The target is a sensor of an ECF-type sigma factor from Cytophagales bacteria. Its binding site is helical, with many charged and polar side chains alongside a few nonpolar ones.

Target sequence: MVNFTAMKHAWIGWMIALTLTTQLANAQNDLNGRQKIESAKIGLITNRLNLTTDQAPQFWAVYNEYNAKKQELNRRVRQLTNEPSRTNLNDNQLVNGLREVNATKQKLADLDEEYMSRFLKVISAQQLAELYKTEQVFNKMLLNKLNNQN

The starting design, a 92-residue helical minibinder: SAEEEERIYRMALDFVDVLWNQVDNPEIAEKIIVIAIILLRGSGNPNPDIAKAIEILEQARAAVKAGDTARVKELLVELDDELREAIERASQ

A model of the two together, with the target as the first chain:
Amino acid sequence: MVNFTAMKHAWIGWMIALTLTTQLANAQNDLNGRQKIESAKIGLITNRLNLTTDQAPQFWAVYNEYNAKKQELNRRVRQLTNEPSRTNLNDNQLVNGLREVNATKQKLADLDEEYMSRFLKVISAQQLAELYKTEQVFNKMLLNKLNNQN
Amino acid sequence: SAEEEERIYRMALDFVDVLWNQVDNPEIAEKIIVIAIILLRGSGNPNPDIAKAIEILEQARAAVKAGDTARVKELLVELDDELREAIERASQ
């Protein structure tokens, strides 16, 4: 004869184990999703440029430095163009804000020119041209790649 | 590790840049937001900076669905600030 109290405890233990298993599966799914996104970005650039194993470490060092500086300048443009409560600015303040946006966009162009020289020490001109093409369409290519893998 | 966390935050900043240019395309914008959330959730141990960034992204997702482009832009500025503060904390 099965003890009713022992049956309840076994059922509760089984429910706890099932809950823990689901939590581990959810954590693994999140890690797999992150790995797919990271692999898609790195893989997209590596494959489109056809980076060699000798080029890749030096290329990524230069690219990460370039991208961090580009992110900072893009942030500055967004700050200058999306600041709230601009209705109280006088004409001089508005013009000065517009000048700062233009100066920041000039810094973005200067960054690109500086890093062309740095990239060309590591990759070919054809690979660099392909990098610029890839960045122009990056979001479209990334979304297509992730949809095809899913 | 601090280096892995910084790399994840930098990749999330890439999605801020892309999303900013797509705020007028709600279907694409929502997909980019979902990808950014997946990236941040997969970073490992819970972390207040990651939790805050995900909260901002969920608000941005709701604003995209509501067609509130101005609100999406405000949230992206807030997200950028949070991610950069997280990078600074991770590099300590």

Every structure and binding effect described here is computed, not measured. Each mutant is built on the running best, initially the starting design, and compared with it. Replacements are always in the binder.

Q: Phe15, in the binder's first helix, rests against target Leu142. What does tryptophan in its place do to the predicted strength of the complex?

A: Nothing notable, so phenylalanine stays. The larger ring keeps that contact and reaches target Asn139, while other contacts come and go. The position seems to tolerate extra bulk without rewarding it.

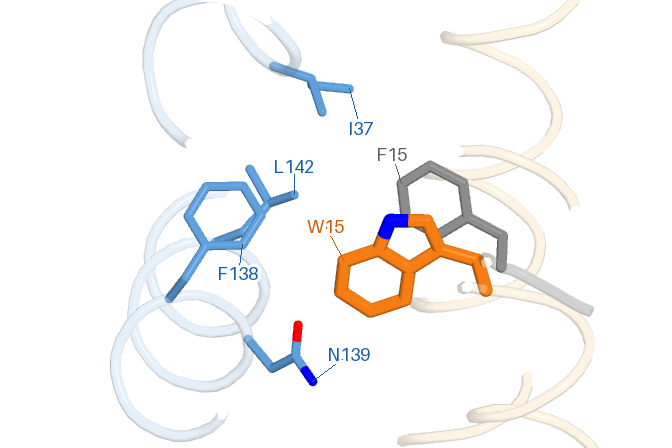
Tryptophan (orange) in place of Phe15 (gray), with target residues including Asn139 and Leu142 in blue. Here and below, any dashes link polar atoms that lie close in one sampled model; a bond that most other predictions lack is treated as absent in the text.

Q: In the first helix, Asp14 forms a salt bridge with target Lys41, and Asp17 another with target Arg78. Would histidine in place of Asp14, plus leucine in place of Asp17, improve, impair or maintain binding?

A: It is expected to impair binding severely, and no reliable bound structure emerges. Removing acids that face positive charges is a plausible cause, though the two effects cannot be separated.

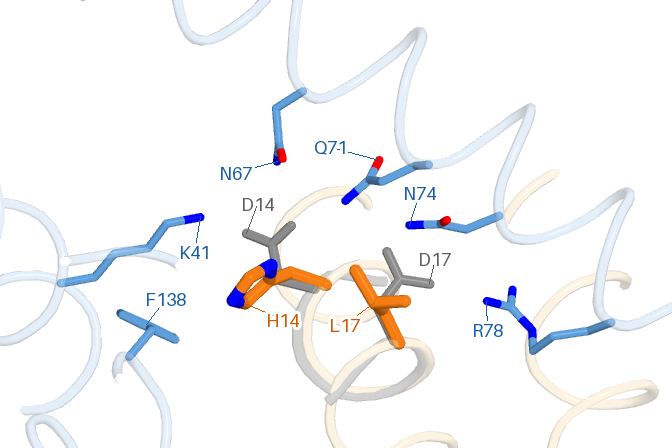
Histidine and leucine in place of Asp14 and Asp17, overlaid on the earlier pose near target Lys41 and Arg78.

Q: Asp14 also hydrogen-bonds to target Asn67 and Gln71. Is asparagine in place of Asp14, alone, a predicted improvement?

A: No, a large regression, with the binder's placement uncertain. Asparagine has a similar size and can still hydrogen-bond, which suggests that the negative charge is what matters.

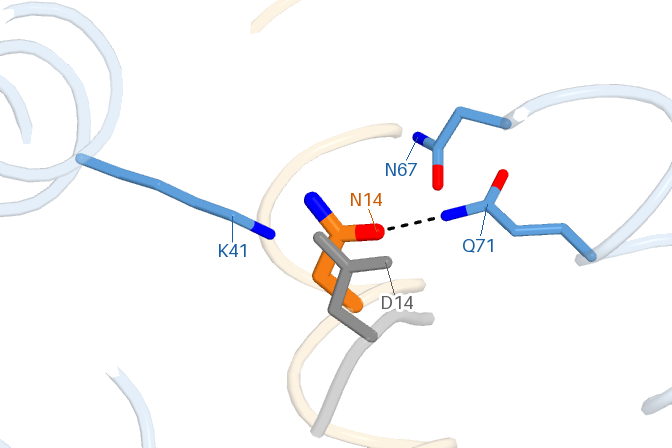
Asparagine in place of Asp14, with target Lys41, Asn67 and Gln71.

Q: Trp20, further along the first helix, lies against target Arg78 and Asn82. What does isoleucine in its place do to the complex?

A: Greatly weakens it in the prediction, leaving no trustworthy arrangement. A short, branched side chain probably cannot cover the arginine as a broad ring does.

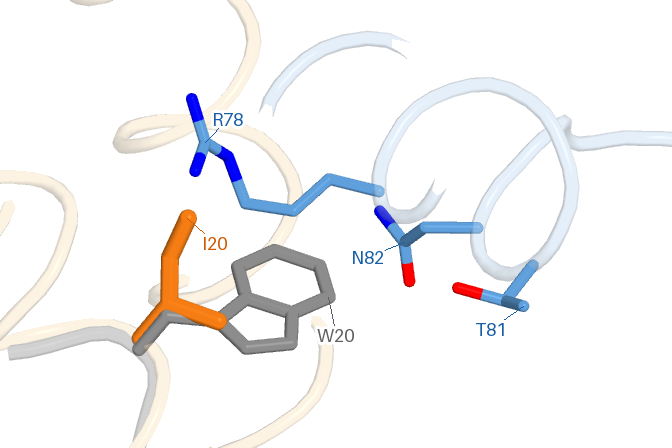
Isoleucine in place of Trp20, overlaid on the earlier pose near target Arg78, Thr81 and Asn82.

Q: In the same helix, Arg7 pairs with target Glu38 and Arg10 hydrogen-bonds to target Gln71. Would tyrosines in place of both help, hurt or preserve binding?

A: They are predicted to hurt it badly. The new contacts are unresolved, but rigid, neutral rings may be poor substitutes for long, charged side chains.

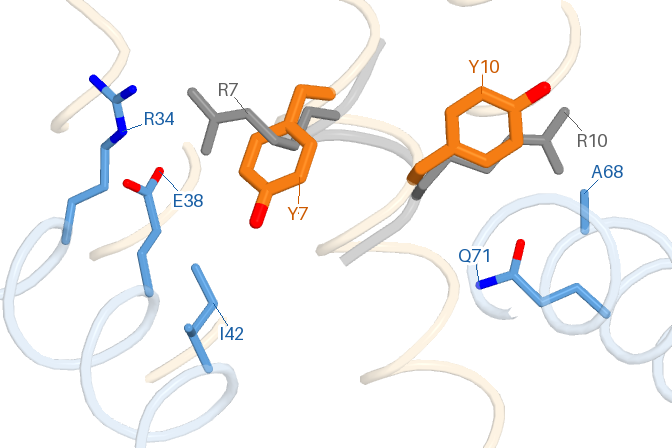
Tyrosines in place of Arg7 and Arg10, with target Arg34, Glu38 and Gln71.

Q: Asp14 pairs with target Lys41, while Lys73, in the binder's fourth helix, grazes target Asn82. What do lysine in place of Asp14 and serine in place of Lys73 do to the complex?

A: They are predicted to weaken it, with no dependable structure. Losing the acid again seems costly, though the contacts do not explain why this mutant suffers less than the asparagine one.

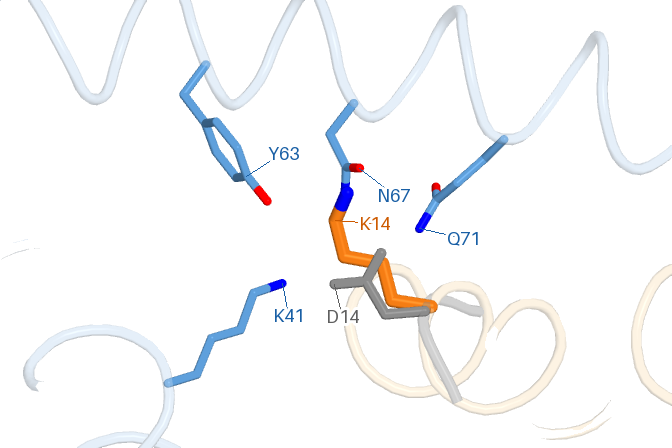
Lysine in place of Asp14, overlaid on the earlier pose near target Lys41, Asn67 and Gln71.

Q: Arg10 hydrogen-bonds to target Gln71. Does leucine in its place improve modelled binding?

A: No, it is a regression, and the binder's position is uncertain. Leucine's side chain cannot hydrogen-bond, which may explain the loss.

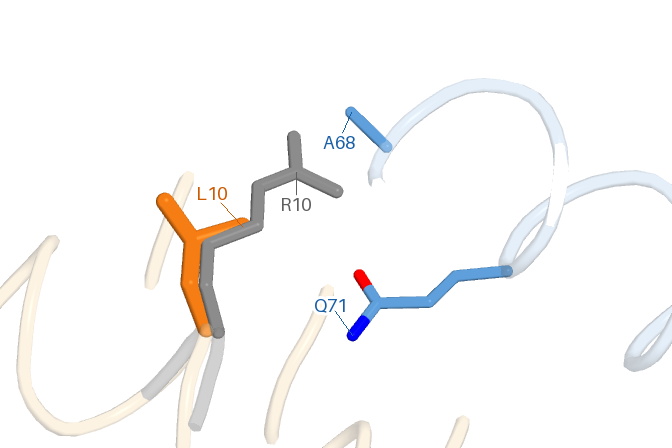
Leucine in place of Arg10, overlaid on the earlier pose near target Ala68 and Gln71.

Q: Arg7 bridges to target Glu38 but sits near the like charge of target Arg34. Would lysine in its place improve, impair or maintain binding?

A: The prediction is impaired binding, with no settled pose. The charge is unchanged, so arginine's reach or forked tip may matter.

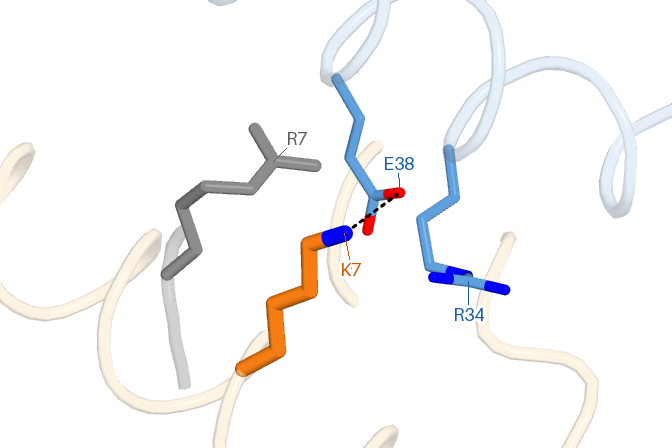
Lysine in place of Arg7, with target Arg34 and Glu38.

Q: In the fourth helix, Asp80 pairs with target Arg75 and Arg78, and binder Arg84 with target Glu72. Is leucine in place of Asp80, with lysine in place of Arg84, a predicted improvement?

A: No, a large regression, and the binder cannot be placed reliably. The lost acid is a reasonable suspect, but neither replacement is tested alone.

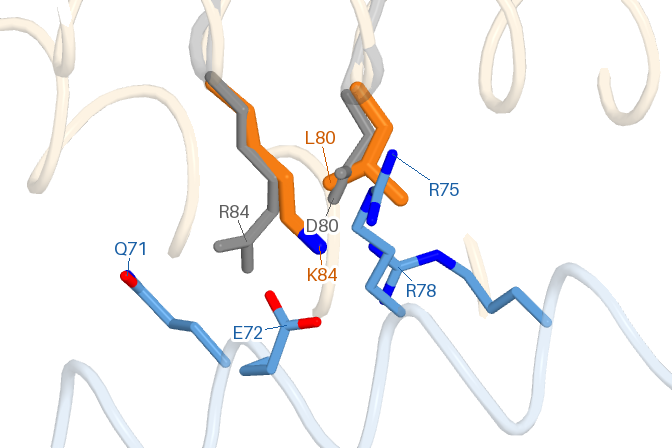
Leucine and lysine in place of Asp80 and Arg84, overlaid on the earlier pose near target Glu72, Arg75 and Arg78.

Q: Gly42, in a loop, makes a backbone hydrogen bond to target Arg34. What does tryptophan in its place do to computed binding strength?

A: Weakens it sharply, leaving the interface unresolved. The loop may need glycine's flexibility or lack room for a large ring.

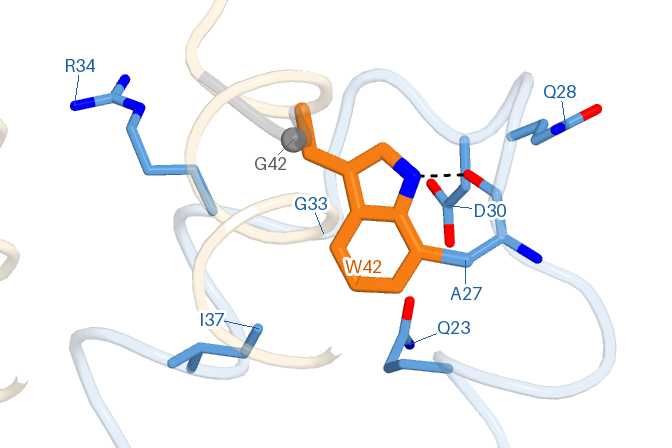
Tryptophan in place of Gly42, with target Asp30, Gly33 and Arg34.

Q: Lys73 only brushes target Asn82. Would tyrosine in its place raise, lower or maintain affinity?

A: Predicted affinity falls steeply, and no clear pose emerges. So slight a contact does not explain it.

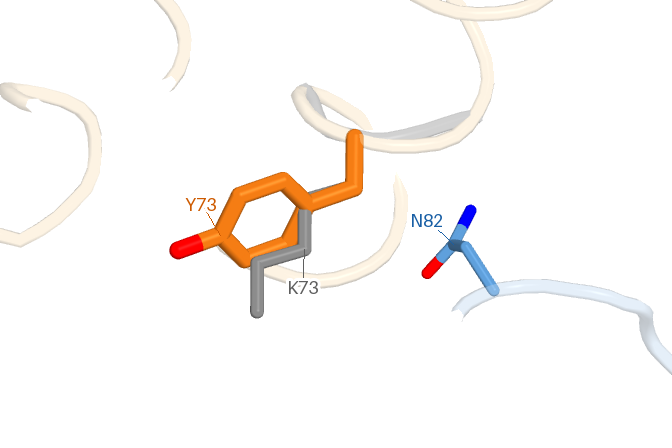
Tyrosine in place of Lys73, overlaid on the earlier pose near target Asn82.

Q: Val18, in the first helix, touches target Asn139. Does tryptophan in its place improve modelled binding?

A: Yes, greatly, and this mutant becomes the running best. Trp18 keeps that contact and adds target Leu143, while binder Lys31 now meets target Leu143, Leu146 and Asn147. A few contacts elsewhere disappear, but covering more nonpolar surface probably outweighs them.

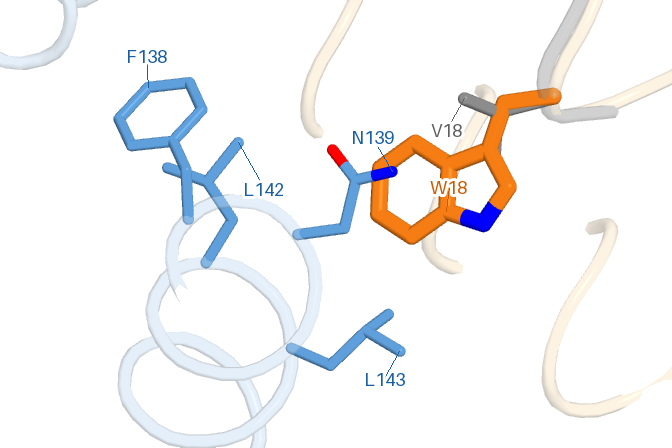
Tryptophan in place of Val18, with target Asn139, Leu142 and Leu143.

Q: In the running best, Glu4 pairs with target Lys36, while binder Leu13 leans on target Gln71. What do glutamine in place of Glu4 and threonine in place of Leu13 do to the complex?

A: They are predicted to weaken it greatly, with no reliable structure. Lost charge, reduced packing or threonine's poor fit to helices could each contribute.

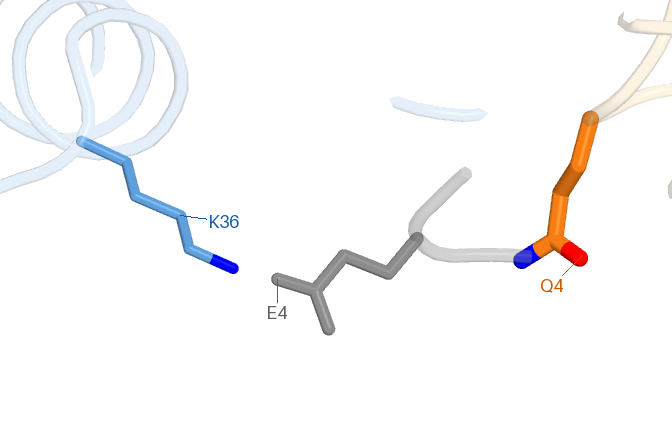
Glutamine in place of Glu4, overlaid on the earlier pose near target Lys36.

Q: Arg84 bonds to target Gln71 and Glu72 but presses against positively charged target Arg75. Would asparagine in its place improve, impair or maintain binding?

A: It is expected to improve binding, and is carried forward. Asn84 gives up those bonds but still touches target Arg75. Relief from repulsion may more than repay them, even though binder Asp80 also loses its salt bridge to that arginine.

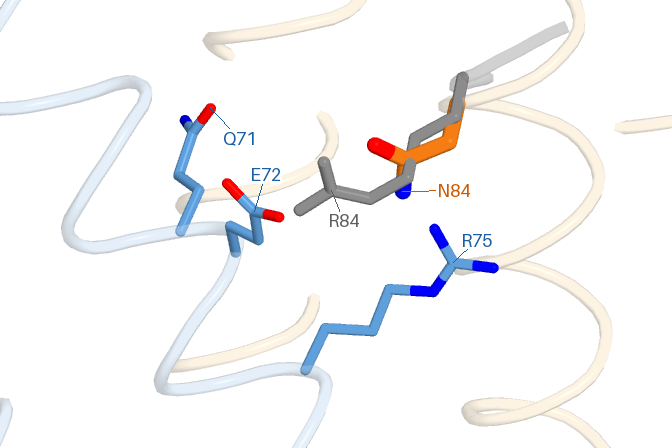
Asparagine in place of Arg84, with target Gln71, Glu72 and Arg75.

Q: Ile38, in the second helix, sits against target Gly33 and Ile37. Is asparagine in its place an improvement?

A: No; predicted binding is about the same, so isoleucine stays. Asn38 only skims target Gly33 and Arg34, suggesting that packing here contributes little.

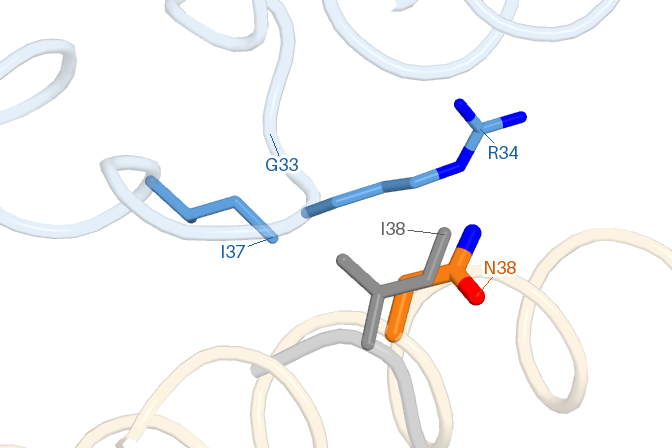
Asparagine in place of Ile38, with target Gly33, Arg34 and Ile37.

Q: Leu39 touches target Ile37 and makes a backbone hydrogen bond to target Arg34, while Asn84 meets target Arg75. What do tyrosine in place of Leu39 and alanine in place of Asn84 do to the complex?

A: They are predicted to strengthen it, and both are kept. Tyr39 retains the backbone bond, spreads across target Arg34, Ile37 and Glu38, and hydrogen-bonds to that glutamate. Ala84 still touches target Arg75. A ring with a polar tip seems suited to this mixed patch, but neither replacement can take sole credit.

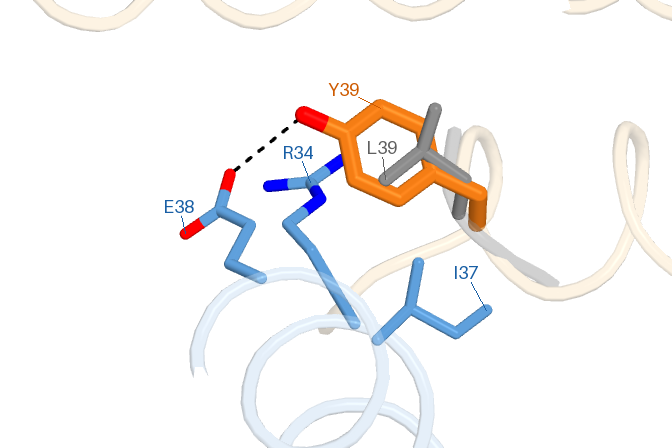
Tyrosine in place of Leu39, with target Arg34, Ile37 and Glu38.

The overall best has tryptophan in place of Val18, tyrosine in place of Leu39 and alanine in place of Arg84. It is predicted to bind far better than the start, with a confidently modelled interface.

Its sequence: SAEEEERIYRMALDFVDWLWNQVDNPEIAEKIIVIAIIYLRGSGNPNPDIAKAIEILEQARAAVKAGDTARVKELLVELDDELAEAIERASQ

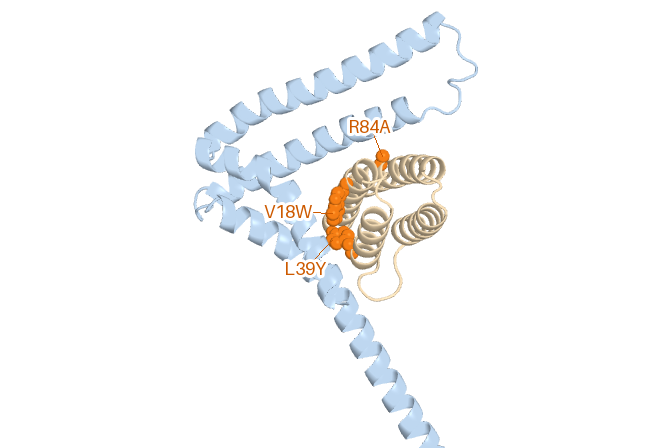
The final complex, with the target pale blue, the binder pale orange and the changed side chains as orange spheres.

The predictions favor a binder that meets the target's positive charges with acids: most clearly Asp14 opposite target Lys41, and probably Asp17 and Asp80 near target Arg78. They favor large rings at binder positions 18 and 20, covering the target's Leu142 and Leu143 patch and its Arg78, respectively. They also favor keeping binder Arg7 and Arg10, and combining tyrosine at 39 with a small, neutral residue at 84. Binder positions 15 and 38 look more forgiving. The things to avoid are losing the acid at 14, swapping Trp20 for a small branched residue, putting bulky rings at 42 or 73, and leaving a positive charge at 84 beside target Arg75.